# Tuning a minibinder against an SCP2 domain

The binder covers a mostly helical surface of an SCP2 domain-containing protein from Actinomycetes, where leucines and valines lie among polar and charged side chains. All structures and affinity shifts here come from computation on predicted complexes, not from measurement.

Target sequence: MAESVSELLRRSVRQLETEVPDSYRHTLDALGPLAVALSVDGERFSLSGGDRLVVTDGEPADAAVSITTSRATMLDVLDAHVALTDAVEAGAVEVRGSLEHVLRAHDTLRAYVHAATRAPSHHGLLDALRAS

Starting 88-residue binder: NIISKLIEKAEEMEETYGGIAKKIKKKLKKMKEEGKDEEDVENSLIIFYMRLSEEDDDDDDGDLLYEFFKELSDFLEEEIEKEKKKKQ

Predicted structure:
Amino acid sequence: MAESVSELLRRSVRQLETEVPDSYRHTLDALGPLAVALSVDGERFSLSGGDRLVVTDGEPADAAVSITTSRATMLDVLDAHVALTDAVEAGAVEVRGSLEHVLRAHDTLRAYVHAATRAPSHHGLLDALRAS
Amino acid sequence: NIISKLIEKAEEMEETYGGIAKKIKKKLKKMKEEGKDEEDVENSLIIFYMRLSEEDDDDDDGDLLYEFFKELSDFLEEEIEKEKKKKQ
Repeated sequence: MAESVSELLRRSVRQLETEVPDSYRHTLDALGPLAVALSVDGERFSLSGGDRLVVTDGEPADAAVSITTSRATMLDVLDAHVALTDAVEAGAVEVRGSLEHVLRAHDTLRAYVHAATRAPSHHGLLDALRAS
Repeated sequence: NIISKLIEKAEEMEETYGGIAKKIKKKLKKMKEEGKDEEDVENSLIIFYMRLSEEDDDDDDGDLLYEFFKELSDFLEEEIEKEKKKKQ
């Protein structure tokens, strides 16, 4: 039974909070008031902050940034087969938002990836993404 | 029009940001030649920011790059607001 991307993200967020709480806090601070809408192979969900990182089903009406991509593209980027910028320029990752909001989203992504690489459970999440 | 103002702003920022500002000024001039609109300019700047971010070794230059683009973004937003008020 394949796990959805939103469920994998929920697990990832919980694991970061548990395993690397200082790095989790840094990521939350980087995100600030921003809500990021995500669409992966048609599955729509969002990431927002506040007291903690929250993954919500569906796209909020007022998301400042929206990102559309596929599981295949996510894996290519995570496995370092494709640079993220090349994927964005080629249209494999579609990004919409103002320059200001995208800059903040990018800074958040860098903080998140840094936290994830320090979390012991990171390999299990990547394996689950590949198995889907 | 907006692109011309961005070119002027980037030129003013050369004293503080050096090569970053020069690179962005060159890209903005090309965008002006292509007749890109406001949304296209923002998208192009996003791509260019990401490429410059990848070229750095994650040293202190990353903070300077972010500061340059944030200042440019703040300026752009101000100019967009001015244009909206003039048309209303």

Binder helix 3 spans target Leu84 to Glu89 and Leu99 to Arg110, while helix 4 lies against Leu99, Glu100 and Leu103. Throughout, residues numbered below 80 are the binder's and the rest are the target's. Each candidate is built from and compared with the reference, the best design so far.

## 1. Tyr66Phe/Lys70Met

In helix 4, Tyr66 rests on target Leu103, which Lys70 only grazes. Predicted affinity rises, and this becomes the reference. Phe66 touches Leu103 and Asp107, and Met70 covers Glu100 and Leu103. Less polar surroundings probably suit the leucine, though neither change is tested alone.

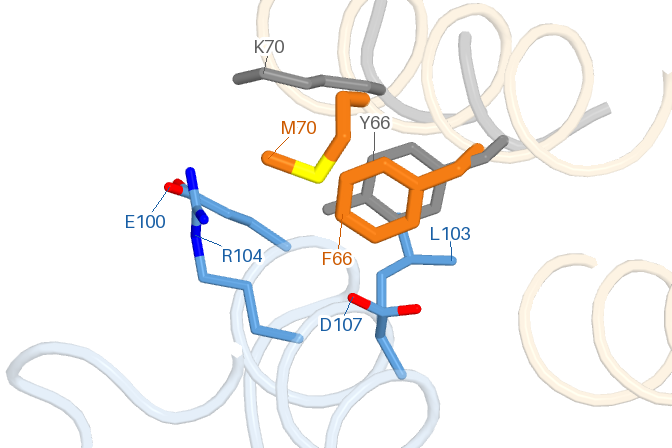
Tyr66Phe/Lys70Met, with old side chains gray, new ones orange, and target Glu100, Leu103, Arg104 and Asp107 blue. Each close-up shows one of several predicted models, with close polar atoms joined by dashes; a bond that most other predictions lack is treated as absent in the text.

## 2. Ile47Val/Met50Phe

In helix 3, Ile47 contacts Val88 and Glu89, and Met50 contacts Leu84, Thr85, Val88 and His106. Predicted affinity is about level, so the reference stays. Phe50 trades Leu84 and Thr85 for Val102, while the shorter Val47 loses Val88. Gains and losses may cancel.

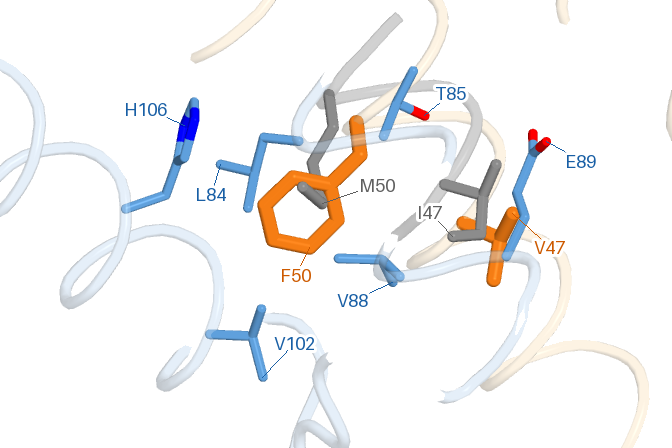
Ile47Val/Met50Phe near target Val88, Glu89, Val102 and His106.

## 3. Asn43Arg/Gly62Leu

Neither Asn43 in helix 3 nor Gly62 in helix 4 touches the target consistently. The modelled interface improves greatly, and both changes carry forward. Arg43 hydrogen-bonds to the backbone of Val88 and Glu89, and Leu62 leans against Arg110. Either contact could contribute, as could leucine's greater preference for helices.

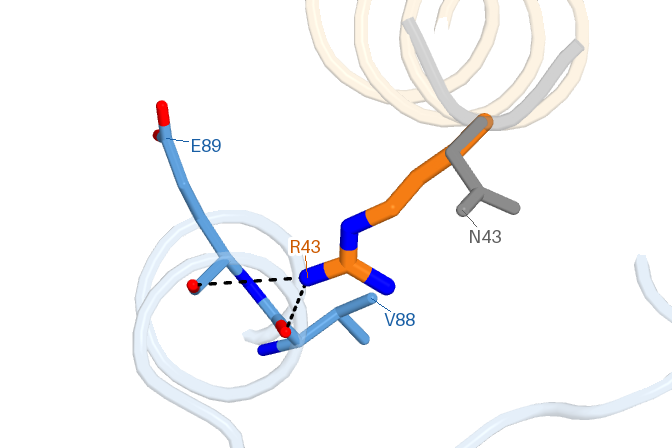
Asn43Arg beside target Val88 and Glu89.

## 4. Asp63Glu/Phe66Val

Asp63 in helix 4 forms a salt bridge with Arg110, and Phe66 lies against Leu103 and Asp107. Predicted affinity falls sharply, and the pair is dropped. Neither new residue holds a target contact. Valine is probably too short, and glutamate may misplace the charge.

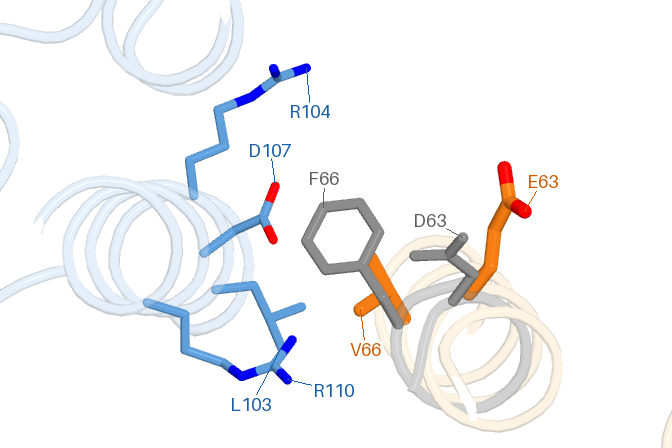
Asp63Glu/Phe66Val with target Leu103, Asp107 and Arg110.

## 5. Lys22Arg/Arg51Lys

Lys22 in helix 2 has no lasting target contact, whereas Arg51 in helix 3 touches Thr85 and forms salt bridges with Asp86 and Glu89. The predicted effect is negative. Arg22 stays off the interface, and Lys51 keeps Thr85 and Glu89 but loses Asp86, perhaps because an amine spans neighboring acids less easily than arginine's broad tip.

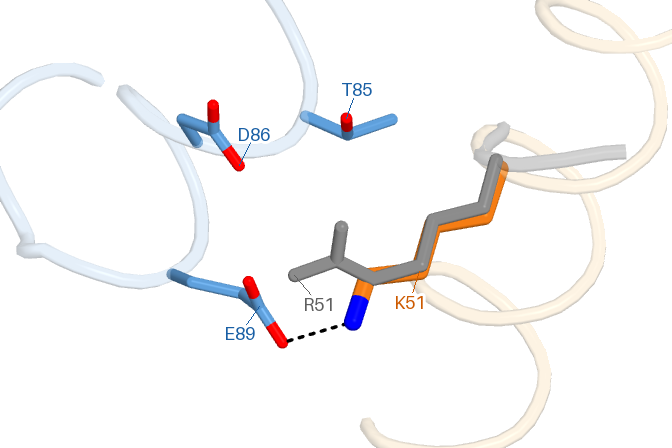
Arg51Lys near target Thr85, Asp86 and Glu89.

## 6. Glu54Asp/Phe66Pro

Glu54 in helix 3 hydrogen-bonds to Thr85's backbone and side chain, while Phe66 meets Leu103 and Asp107. The pair is computed to be strongly unfavorable. Asp54 loses the backbone bond but pairs with Arg110, and Pro66 disengages. Proline probably distorts helix 4, which may explain why Leu45 and Leu62 also lose their contacts.

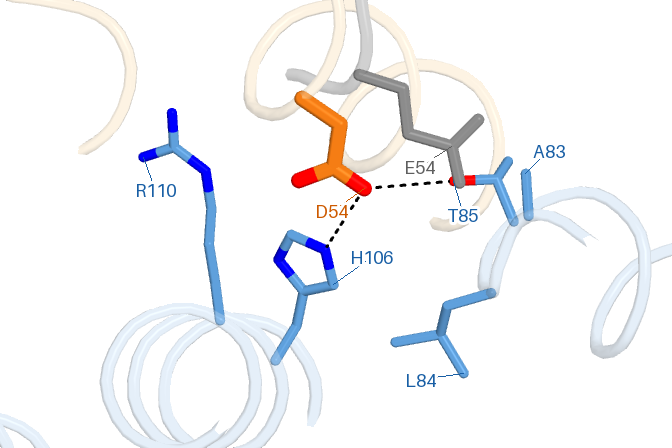
Glu54Asp with target Leu84, Thr85 and Arg110.

## 7. Met50Phe/Ser73Ala

Met50 sits among Leu84, Thr85, Val88 and His106. Ser73 in helix 4 touches Leu99 and Glu100, hydrogen-bonding to the latter's backbone. This candidate is expected to enhance affinity and becomes the reference.

Phe50 contacts Val88, Val102 and His106, and Ala73 keeps its neighbors without the hydrogen bond. Arg51 and Glu54 gain hydrogen bonds to Thr85 and Leu84 respectively, and binder Glu77 no longer crowds the like-charged Glu100. Since Phe50 was neutral in candidate 2, either Ala73 helps or the ring's value depends on its surroundings.

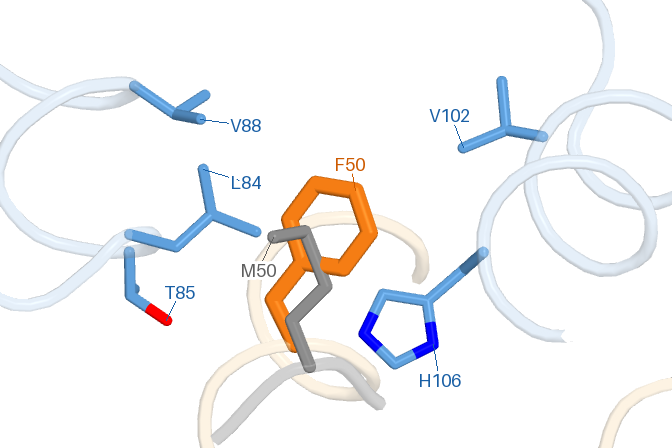
Met50Phe among target Leu84, Thr85, Val88, Val102 and His106.

## 8. Arg51Lys/Glu54Asp

Arg51 now rests against Thr85 and bonds to it through the backbone, while Glu54 hydrogen-bonds to Leu84 and Thr85. The predicted effect is neutral, leaving the reference in place. Both replacements lose packing against Thr85 but preserve the hydrogen bonds, which may matter more.

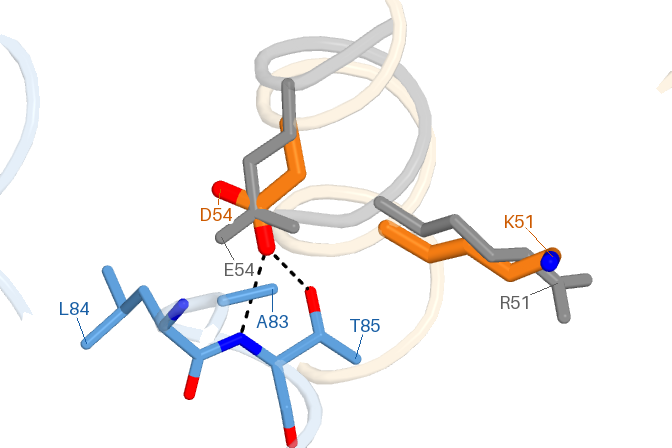
Arg51Lys/Glu54Asp beside target Ala83, Leu84 and Thr85.

## 9. Arg51Lys/Asp59Glu

Arg51 contacts Thr85, and Asp59 in helix 4 pairs with Arg110. Computed affinity hardly moves, and neither change is kept. Lys51 retains the backbone bond, while Glu59 keeps the salt bridge and adds a hydrogen bond to His114. Lysine may be tolerated now because this reference has no Asp86 bridge to lose.

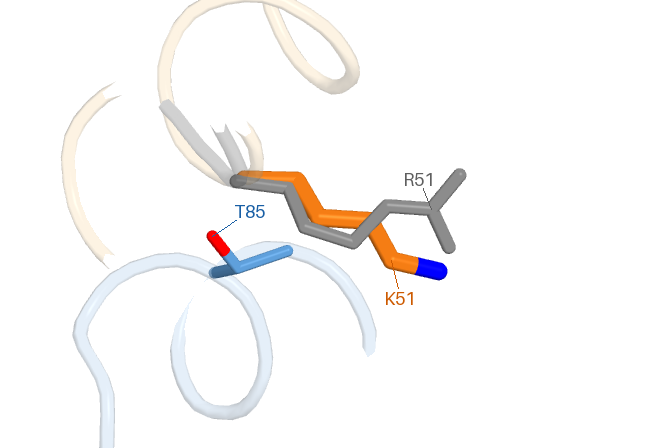
Arg51Lys next to target Thr85.

## 10. Glu42His/Asp59Met

Glu42 in helix 3 touches Ser98 and Leu99 and hydrogen-bonds to the Leu99 backbone. Asp59 pairs with Arg110. The modelled interface deteriorates. His42 bonds to the Gly97 backbone instead, Met59 finds no stable partner, and Asp63 also loses Arg110. Removing charge complementarity around that arginine is a plausible cost.

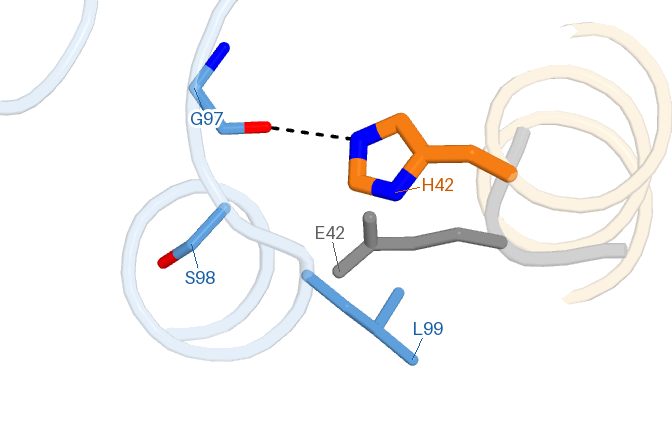
Glu42His near target Gly97, Ser98 and Leu99.

## 11. Tyr49Leu/Glu54Gln

Tyr49 in helix 3 spans Leu103 and His106, and Glu54 bonds to Leu84 and Thr85. Predicted affinity falls steeply. Leu49 reaches only Leu103, while Gln54 touches Ala83 and keeps only the bond to Thr85's backbone. Both the ring's breadth and the carboxylate's hydrogen-bond acceptors may be missed.

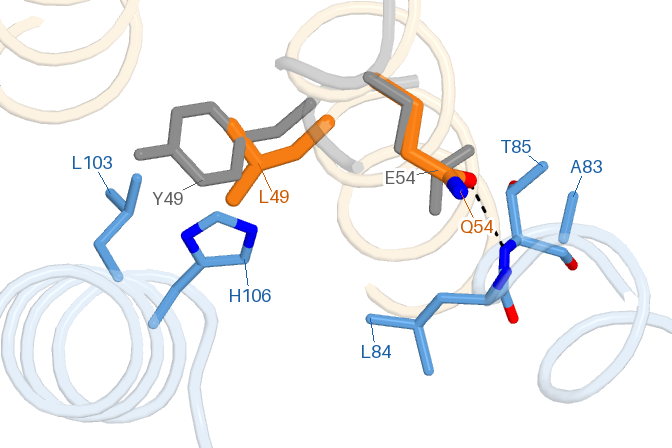
Tyr49Leu/Glu54Gln with target Leu84, Thr85, Leu103 and His106.

## 12. Leu45Gln/Tyr49His

Leu45 in helix 3 sits against Leu99, and Tyr49 against Leu103 and His106. The predicted effect is strongly negative. The binder cannot be placed reliably, so contacts offer no explanation, though more polar side chains would plausibly suit these target leucines poorly.

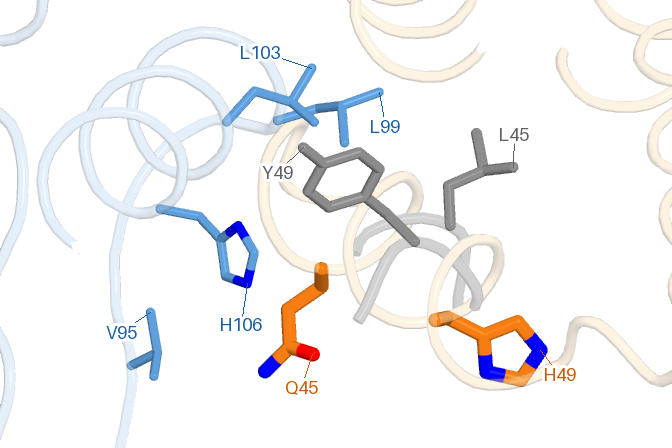
Leu45Gln/Tyr49His laid onto the reference pose, with target Leu99, Leu103 and His106.

## 13. Leu45Met/Phe50Gln

Leu45 touches Leu99, and Phe50 lies among Val88, Val102 and His106. These changes are expected to reduce affinity greatly. Met45 still reaches Leu99, but Gln50 contacts Thr85 and His106 and leaves the valines. Lost hydrophobic burial there is the likelier cause.

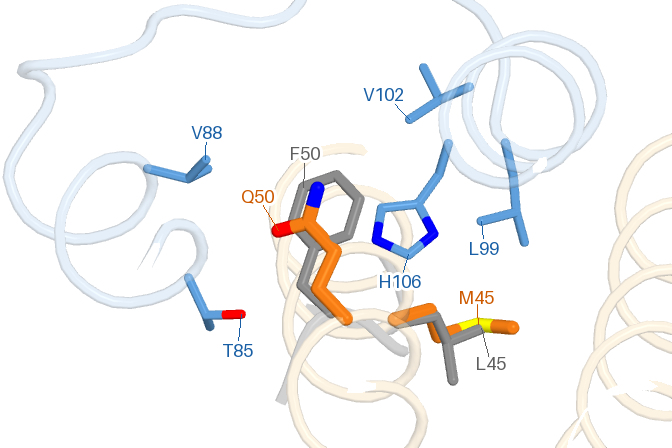
Leu45Met/Phe50Gln near target Val88, Leu99, Val102 and His106.

## 14. Glu42Asp/Ile47Lys

Glu42 contacts Ser98 and the Leu99 backbone, while Ile47 rests on Glu89. The modelled interface deteriorates severely. Asp42 loses the hydrogen bond, probably for lack of reach, and Lys47 only brushes Glu89 despite its opposite charge. Glu54's bonds to Leu84 and Thr85 disappear too.

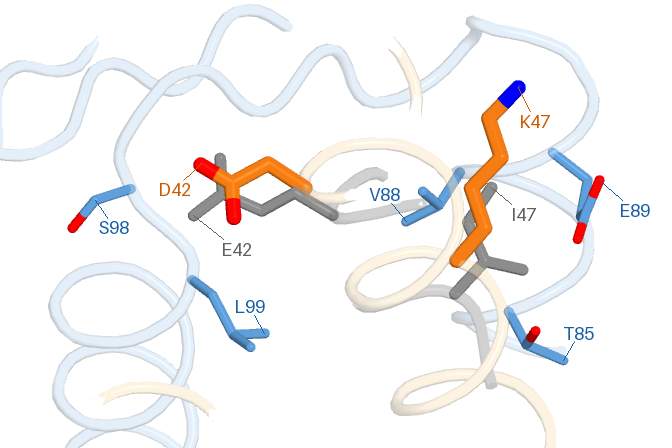
Glu42Asp/Ile47Lys with target Glu89, Ser98 and Leu99.

## 15. Leu45Gln/Leu62Met

Leu45 covers Leu99, and Leu62 lies along Arg110. The combination is computed to be highly unfavorable. No dependable binding geometry emerges, as in candidate 12. The shared Gln45 is the natural suspect, although it is never tested alone.

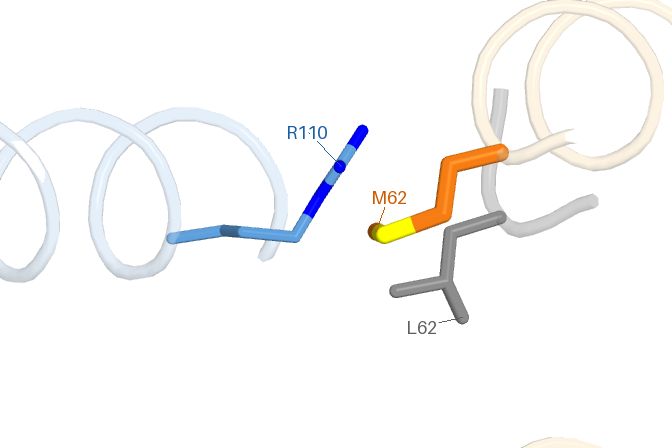
Leu62Met laid onto the reference pose beside target Arg110.

## 16. Leu62Gly/Ala73Tyr

Leu62 contacts Arg110, and Ala73 sits against Leu99 and Glu100. Predicted affinity falls by a wide margin. Gly62 scarcely reaches Arg110 and Asp63's salt bridge goes, while Tyr73 adds Ser98 as Glu42 loses it. Glycine may loosen helix 4, and tyrosine may crowd its site.

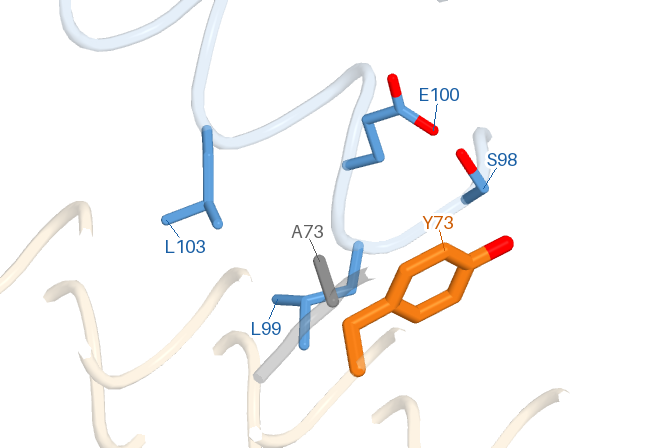
Ala73Tyr among target Ser98, Leu99, Glu100 and Leu103.

## What this target wants

Candidate 7 is the overall best, with predicted affinity far above the start and a confidently modelled interface. It carries Asn43Arg/Met50Phe/Gly62Leu/Tyr66Phe/Lys70Met/Ser73Ala.

Final sequence: NIISKLIEKAEEMEETYGGIAKKIKKKLKKMKEEGKDEEDVERSLIIFYFRLSEEDDDDDDLDLLFEFFMELADFLEEEIEKEKKKKQ

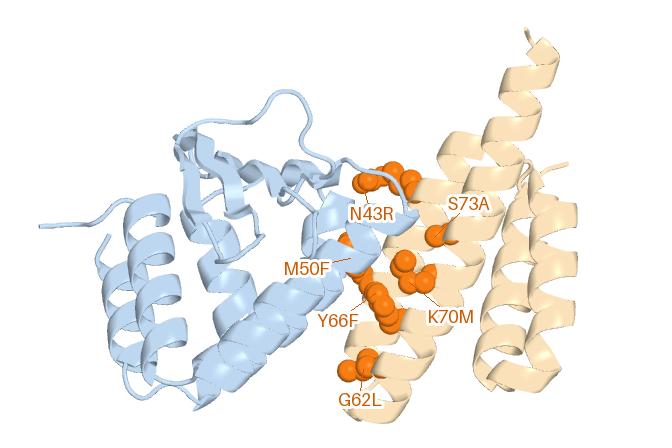
The final complex, with the target pale blue, the binder pale orange and side chains that differ from the start as orange spheres.

The predictions favor a nonpolar center: binder Leu45, Ile46 and a small residue at 73 against target Leu99, Phe50 against Val88, Val102 and His106, and Tyr49, Phe66, Phe69 and Met70 around Leu103.

At the edges, they favor Glu42 reaching the Leu99 backbone, an acid at 54 for Leu84 and Thr85, and Leu62, Asp63 and an acid at 59 around Arg110. Position 51 accepts arginine or lysine in the final setting. Arg43 has no steady contact in the final model, so its role is uncertain.

Because changes came in pairs, individual preferences remain inferences. The predictions argue against glutamine at 45 or 50, losing the large rings at 49 or 66, shortening Glu42, adding bulk at 73, and placing glycine or proline within helix 4.